Reshaping a minibinder for a GrpB family protein

The binder covers a mixed surface on a bacterial GrpB family protein: a loop bearing a tyrosine and a glycine, neighbouring strands that display arginines and histidines, and a helical stretch where methionines sit among acidic side chains.

Target sequence: MVEVVSYDAEWPAAFAREVARIAPAFGEGLVAIHHIGSTSVPGLAAKPILDMLPEVTDIAVADAAAERLEVLGYEGLGAYGIPGRRYFRRTVAGRRTHHMHAFATGSDGLKRHLALRDYLRAHPDEAAAYGALKLRLASEVPDMEAFMDGKDAFVTALEARALAWLG

Starting binder, a helical protein of 88 residues: MSFEELAERVLEKHGERLEALKEGPLRGKALAFEAAIKAGDFERAAELAEEILERLEEDGNYEVYLAVKRDLRKMVKSKEAAKRILEA

In silico complex, binder last:
Amino acid sequence: MVEVVSYDAEWPAAFAREVARIAPAFGEGLVAIHHIGSTSVPGLAAKPILDMLPEVTDIAVADAAAERLEVLGYEGLGAYGIPGRRYFRRTVAGRRTHHMHAFATGSDGLKRHLALRDYLRAHPDEAAAYGALKLRLASEVPDMEAFMDGKDAFVTALEARALAWLG
Amino acid sequence: MSFEELAERVLEKHGERLEALKEGPLRGKALAFEAAIKAGDFERAAELAEEILERLEEDGNYEVYLAVKRDLRKMVKSKEAAKRILEA
């Protein structure tokens, strides 16, 4: 069963608290930690998992941070299918609470994530339509595979518009 | 088109992604998947494709899951169709 909830106004504060926790693990090579994904878009219904993007000067900065992040509860999973990414996740009491996608400045992954976020922030009607689709799917389909299948075309088109919008 | 030709085209399309999958918990399965395709072991390749999809979903790696699910499922379906043709 897939959990999708209405936008929670506490998500920005929760993100900020987590940034304060994890930023020291990266040291001087950290450029910024961006709030990304659906929880970063006001009004957008989302799975209650905070997606974060540490932007680093070189991806090796994330490799060097991995042990310190592990002490903070983050399991490092490497690039895990996205070149130039370091993927980390945090699970608390059996629930996934955070996903971390580290990228270097100038990477395609950084551009794509920020373009989608910024596009949705700038287009509340599209964010609302996406949120409504996710809520409908979560109530109608039996599992994550069906949920992902049902939103695939919408997300693909949305990303294309976001990238075209950004230029 | 043979399963081998289709599988090789799939590997070419997702080559960078497959290399990046070797940098994580699916390293062994990604290597075995590649090897099974090159050996023409259709049943093993389909099994590994399904395992890769399941693990990506379980680990919350949804961006990669979406990027590969259609092609990996097509390969499984094409393998079954090719198997039926060869058996006829």

Every structure and binding outcome here is a computed prediction, and none has been measured. Each design is built on, and compared with, the best binder so far, called the template. All replacements are in the binder.

1. Problem: Binder loop residue Asn61 hydrogen-bonds to target Arg85 and the Tyr80 backbone. In helix 4, Tyr62 lies against target Lys47, Met144 and Met148, and Val64 against target Gly81 and Ile82. After Asn61→Ala + Tyr62→Phe + Val64→Thr, does binding go down? Solution: Yes, predicted binding falls sharply, and no reliable complex emerges. Losing the asparagine's hydrogen bonds may matter, but the replacements cannot be judged separately.

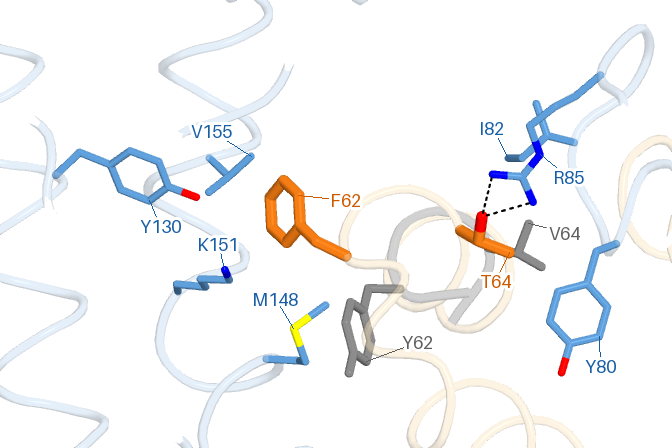
Tyr62→Phe and Val64→Thr near target Ile82, Arg85 and Met148, with old side chains gray, new ones orange and target residues blue. Only one of the repeated predictions is pictured each time, with dashes for its possible hydrogen bonds; only those that persist from model to model count as bonds in the text.

2. Problem: Leu56, in binder helix 3, rests on target Tyr80. Does Leu56→Val affect binding? Solution: It seems to: predicted binding weakens, and the binder's placement becomes uncertain. The shorter valine may reach the ring less well in these surroundings.

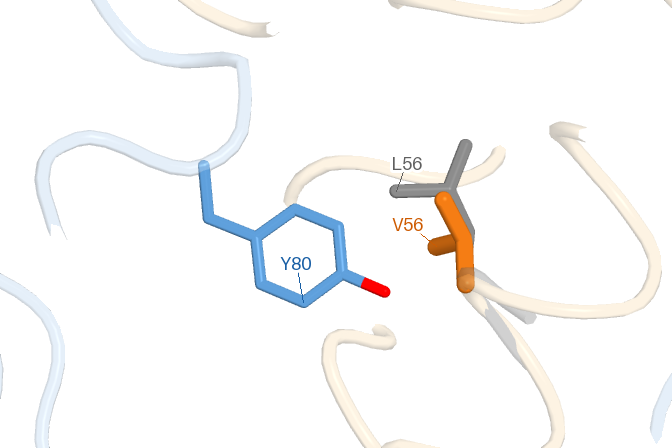
Leu56→Val beside target Tyr80.

3. Problem: Glu23, in binder helix 1, makes backbone hydrogen bonds with target Ala79 and Tyr80. In helix 4, Tyr65 and Leu66 touch target Met148, and Leu66 also meets target Asp152. Would Glu23→Ala + Tyr65→Arg + Leu66→Tyr make the binder better? Solution: Probably not; it looks far worse, with no trustworthy pose. Added charge and bulk near the methionine might disturb packing, though no replacement is isolated.

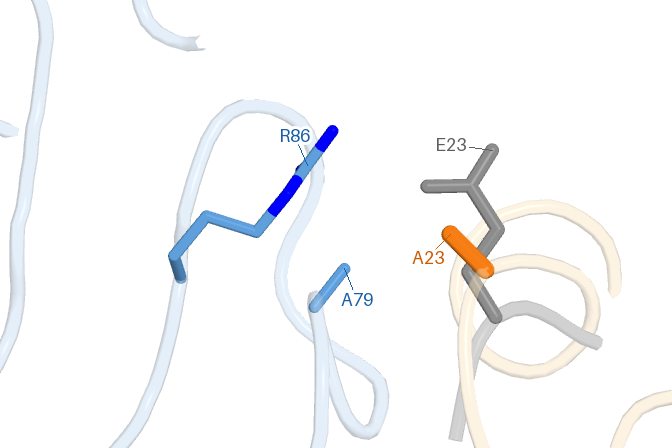
Glu23→Ala near target Ala79 and Arg86.

4. Problem: Binder loop residues Leu26 and Asn61 both touch target Tyr80. Glu63, in helix 4, forms a salt bridge with target Arg112 and a hydrogen bond with target His113. What consequence does Leu26→His + Asn61→His + Glu63→Gln have? Solution: Predicted binding becomes much weaker, and the docking is unresolved. Neutral glutamine cannot keep a salt bridge, but either histidine could also be responsible.

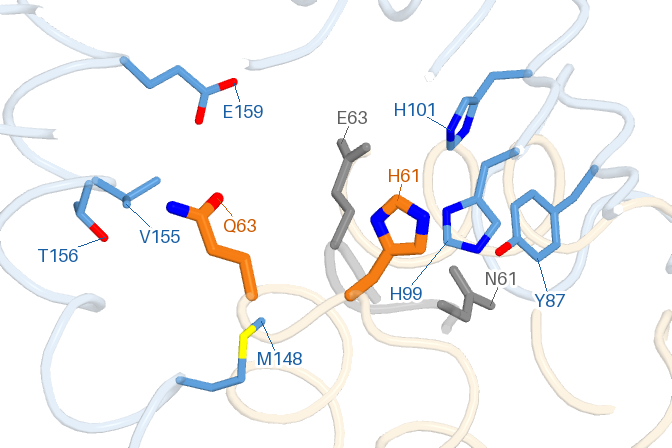
Asn61→His and Glu63→Gln, laid onto the template's pose, near target Tyr87, His99, His101 and Met148.

5. Problem: Binder Glu23 leans on target Ala79 and bonds to that loop through its backbone. After Glu23→Thr alone, does binding go down? Solution: Yes, steeply in the prediction, which gives no dependable arrangement. The old contacts do not explain this, since threonine has the same backbone groups.

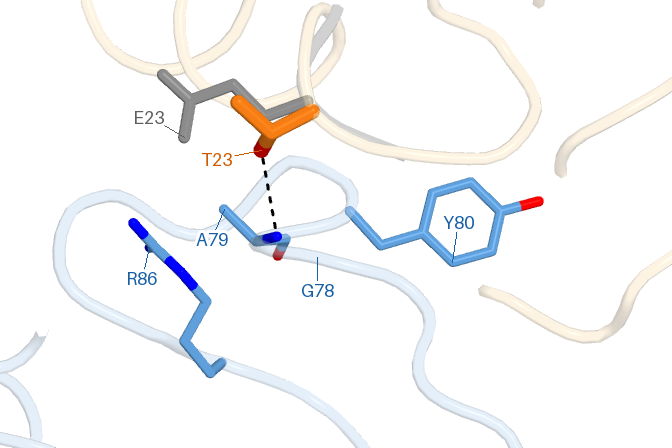
Glu23→Thr near target Gly78, Ala79, Tyr80 and Arg86.

6. Problem: Binder Glu23 meets target Ala79, Tyr62 meets target Lys47, Met144 and Met148, and Val64 meets target Gly81 and Ile82. Does Glu23→Thr + Tyr62→Phe + Val64→Thr affect binding? Solution: It seems to: predicted binding improves, and this becomes the template. Thr23 hydrogen-bonds to the target's Ala79 backbone, Phe62 settles against target Met148, Lys151 and Val155, and Thr64 keeps target Ile82 while bonding to Arg85. A nonpolar ring plausibly suits that greasy patch, and a hydroxyl the arginine. Given designs 1 and 5, the gain appears to depend on the combination.

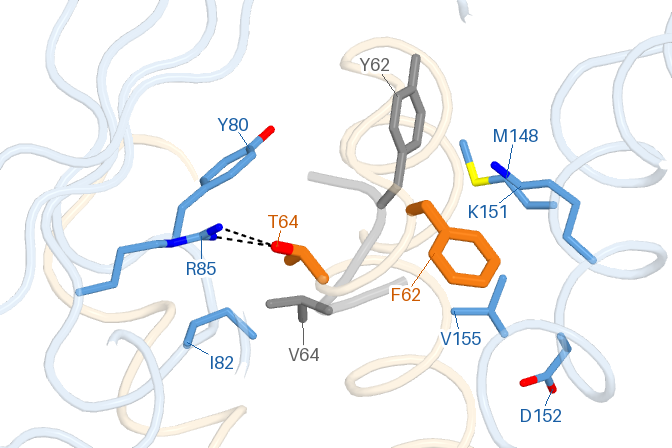
Tyr62→Phe and Val64→Thr among target Ile82, Arg85, Met148, Lys151 and Val155.

7. Problem: Binder loop residue Pro25 touches target Leu77. Asp59, in helix 3, forms salt bridges with target Arg89 and Arg96, and Glu63 hydrogen-bonds to target His113. Would Pro25→Ser + Asp59→Glu + Glu63→Gln make the binder better? Solution: Probably not; it looks much worse and lacks a credible pose. A looser loop, a longer acid or a lost charge could each contribute.

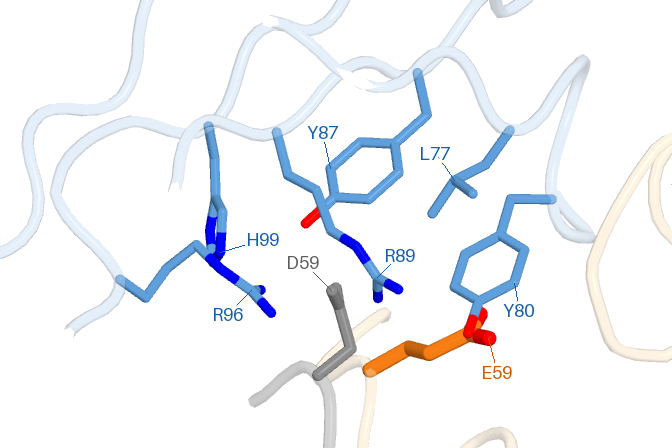
Asp59→Glu, laid onto the template's pose, near target Tyr80, Tyr87, Arg89 and Arg96.

8. Problem: Leu66, in binder helix 4, lies against target Asp152. What consequence does Leu66→Val have? Solution: Predicted binding becomes stronger, and the template takes the valine. It still touches the aspartate, while binder Thr64 gains packing on target Tyr80 and binder Val68 on target Gly81. A smaller side chain may let the helix seat more closely.

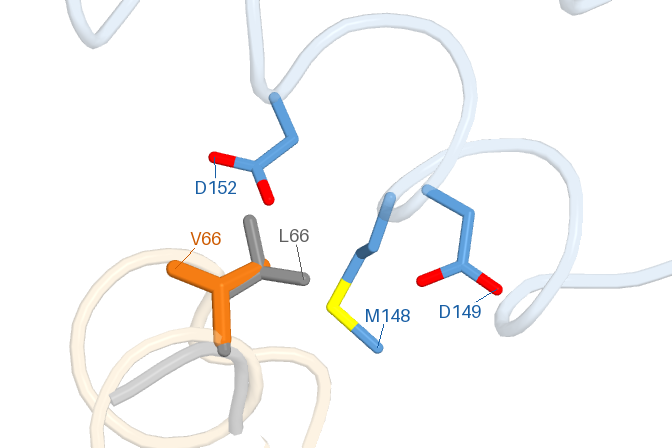
Leu66→Val near target Met148, Asp149 and Asp152.

9. Problem: Binder Asp59 sits against target Tyr80 and Tyr87, hydrogen-bonding to the latter and pairing with target Arg89 and Arg96. After Asp59→Glu alone, does binding go down? Solution: Yes, the predicted drop is large. Glutamate keeps all those interactions, although binder Val68 leaves target Gly81. The contacts explain little; perhaps the extra methylene strains a snug fit.

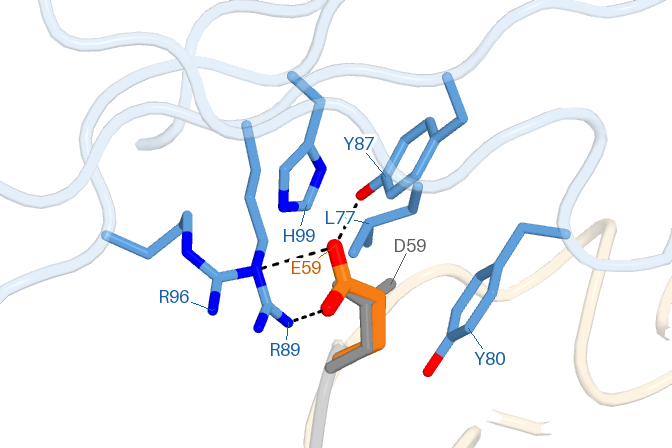
Asp59→Glu among target Tyr80, Tyr87, Arg89 and Arg96.

10. Problem: Binder Leu56 still rests on target Tyr80. Does Leu56→Val affect binding in the present template? Solution: It seems to: predicted binding weakens. Valine only grazes the ring, and binder Pro25 loses it too, despite new contacts from binder Asn61 and Thr64. Shortening this side chain alone probably leaves the tyrosine poorly enclosed.

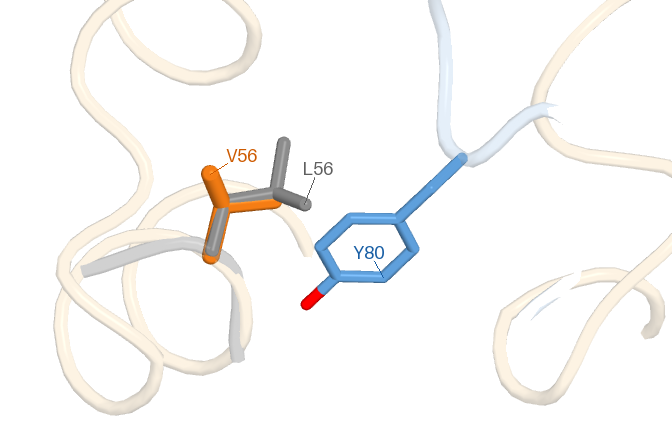
Leu56→Val next to target Tyr80.

11. Problem: Binder Asn61 now only brushes the target, near Asp51, Arg85, Tyr87, His99, His101 and Met148. Would Asn61→Ala make the binder better? Solution: Probably not; it looks far worse, with no convincing complex. Such faint contacts hardly account for that. Asparagine often shapes turns, so it may help organize the loop leading into helix 4.

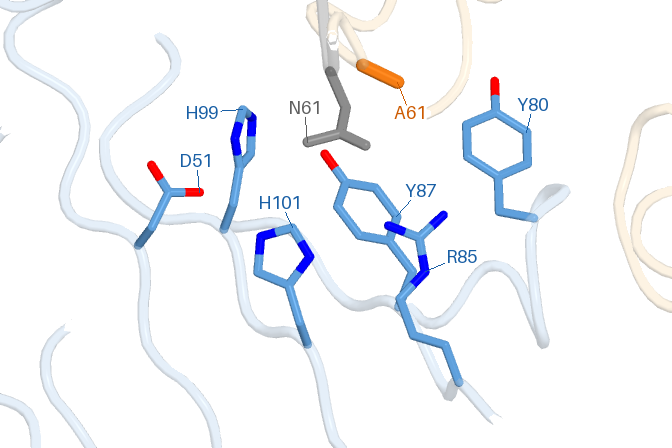
Asn61→Ala near target Asp51, Arg85, Tyr87, His99 and His101.

12. Problem: Glu57, in binder helix 3, lies on target Met144, Glu145 and Met148 and bonds to the Glu145 backbone, with its charge close to acidic target Asp143 and Glu145. What consequence does Glu57→Val have? Solution: Predicted binding becomes much weaker. Valine removes the repulsion but loses the hydrogen bond and target Met148, while binder Asp59 loses its side-chain hold on target Tyr87. Here those losses seem to outweigh the relief.

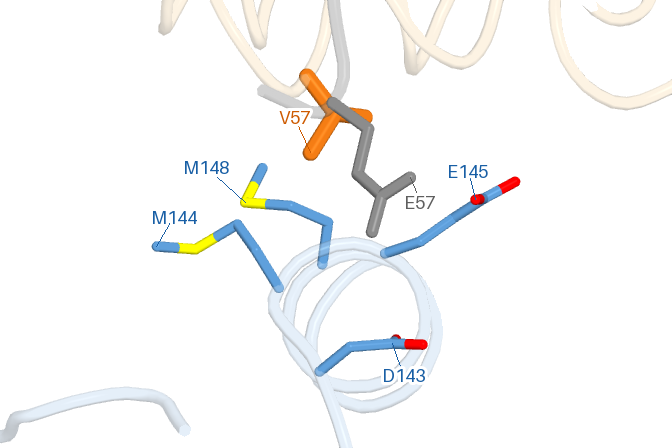
Glu57→Val near target Asp143, Met144, Glu145 and Met148.

13. Problem: Binder Leu26 and Leu56 both touch target Tyr80, and Glu57 faces the target's methionines and acids. After Leu26→Phe + Leu56→Val + Glu57→Val, does binding go down? Solution: No, predicted binding goes up instead, and all three replacements enter the template. Phe26 and Val56 both press on target Tyr80, and Val57 reaches target Met148 as well as Met144 and Glu145. The larger ring may compensate for the shorter valine at 56. Each valine fares badly alone and Phe26 is untested alone, so the credit belongs to the set.

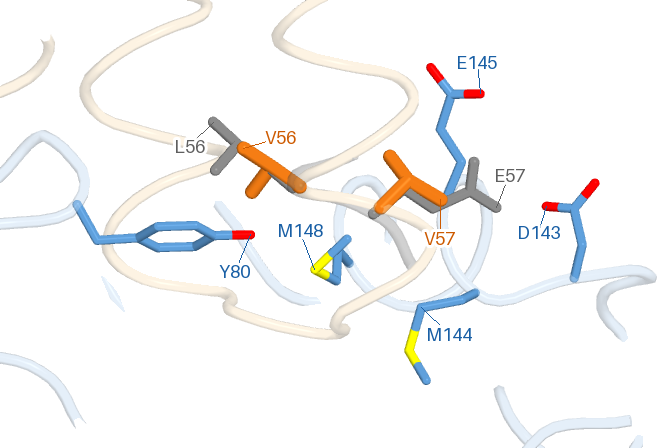
Glu57→Val and Leu56→Val near target Tyr80, Met144, Glu145 and Met148.

14. Problem: Leu21, in binder helix 1, covers target Gly81. Does Leu21→Gly affect binding? Solution: It seems to: predicted binding weakens greatly. The new glycine scarcely meets the target, binder Arg17 and Ala20 lose their hydrogen bonds to the target's Gly81 backbone, and binder Val56 leaves target Tyr80. Glycine offers no side chain and favors helices poorly, so this edge probably loosens.

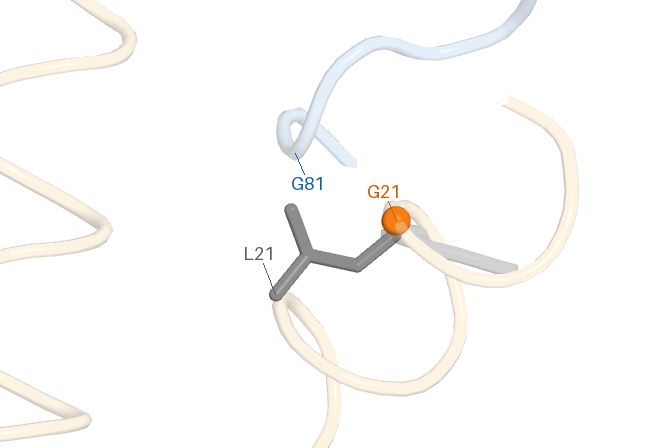
Leu21→Gly beside target Gly81.

15. Problem: Ala49, in binder helix 3, has no lasting contact with the target. Would Ala49→Ile make the binder better? Solution: Probably, yes: predicted binding improves, and the template is updated. Isoleucine also stays clear of the target, but binder Arg73 gains a salt bridge with target Glu145. Any benefit is presumably indirect, perhaps through packing among the binder's own helices.

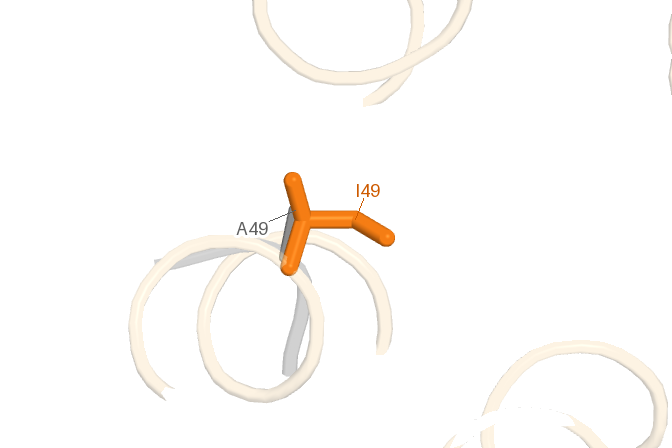
Ala49→Ile, with no target residue close enough to be drawn.

16. Problem: Binder Leu21 covers target Gly81, Val66 touches target Asp152, and Lys69, in helix 4, forms salt bridges with target Asp149 and Asp152. What consequence does Leu21→Ala + Val66→Ala + Lys69→Leu have? Solution: Predicted binding becomes far weaker, with no settled pose. The alanines offer less packing and leucine cannot pair with acids, but their separate costs are unknown.

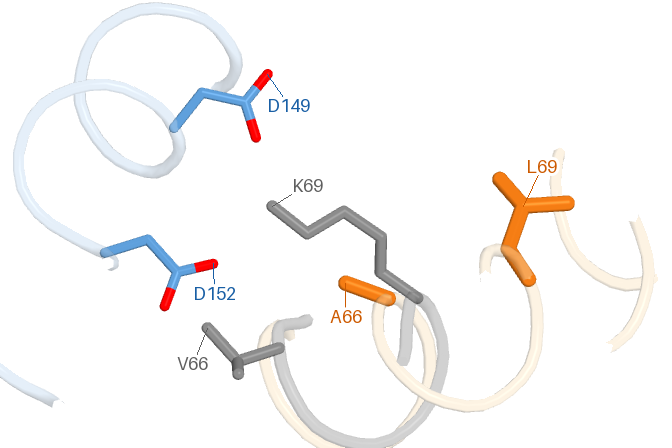
Lys69→Leu and Val66→Ala, laid onto the template's pose, near target Asp149 and Asp152.

17. Problem: Lys13, in binder helix 1, makes no steady contact. Binder Asp59 pairs with target Arg89 and Arg96, and Asn61 now touches target Tyr80 and hydrogen-bonds to Tyr87. After Lys13→Arg + Asp59→Glu + Asn61→Ala, does binding go down? Solution: Yes, predicted binding declines. Arg13 stays off the target, Glu59 keeps the salt bridges but loses its backbone bond to target Arg96, and Ala61 retains target Tyr80 without bonding to Tyr87. Binder Gly60 and Arg73 also release target Lys47 and Glu145, respectively. A disturbed hydrogen-bond network around the loop is a plausible cause.

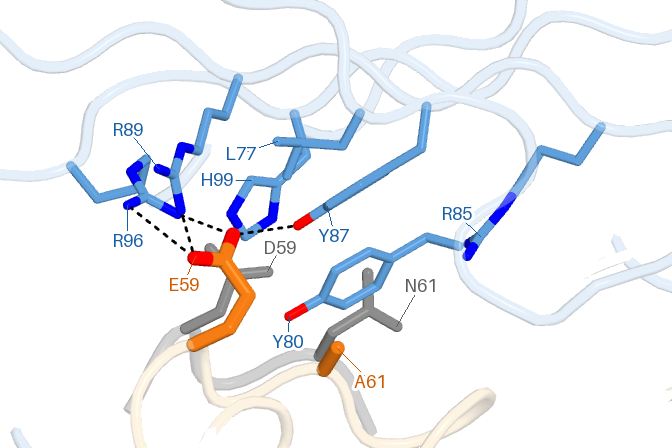
Asp59→Glu and Asn61→Ala near target Tyr80, Tyr87, Arg89 and Arg96.

The best binder overall is design 15, which carries Glu23→Thr + Leu26→Phe + Ala49→Ile + Leu56→Val + Glu57→Val + Tyr62→Phe + Val64→Thr + Leu66→Val. It is predicted to bind far better than the start, with a confidently modelled interface.

Final sequence: MSFEELAERVLEKHGERLEALKTGPFRGKALAFEAAIKAGDFERAAELIEEILERVVEDGNFETYVAVKRDLRKMVKSKEAAKRILEA

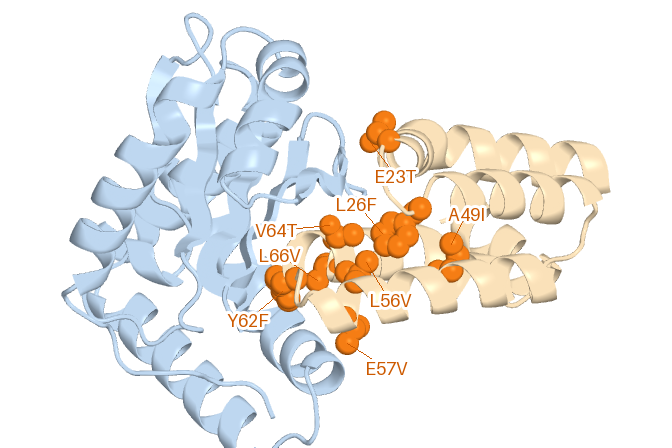
The whole final complex, with the target pale blue, the binder pale orange and side chains that differ from the start as orange spheres.

What does this target want from a binder? The predictions favor nonpolar cover for its Tyr80 and Gly81, supplied by binder Leu21, Pro25, Phe26 and Val56, while binder Arg17, Ala20, Thr23 and Thr64 hydrogen-bond to that loop's backbone. At the target's strands they favor short polar side chains: binder Asp59 between target Arg89 and Arg96, and binder Asn61 beside target Tyr87. Binder Glu63 and Thr64 answer target Arg85.

Along the target's helical stretch, the predictions favor hydrophobic packing around Met148 from binder Val57, Phe62 and Tyr65, a compact residue at binder position 66, and positive binder Lys69 and Arg73 opposite the acids. Isoleucine at binder position 49 appears to help from outside the interface.

They argue against lengthening binder Asp59, trimming Asn61 to alanine or reducing Leu21 to glycine. They also caution against introducing Thr23, Val56 or Val57 singly, since each of these binder residues appears in an improved design only alongside other replacements.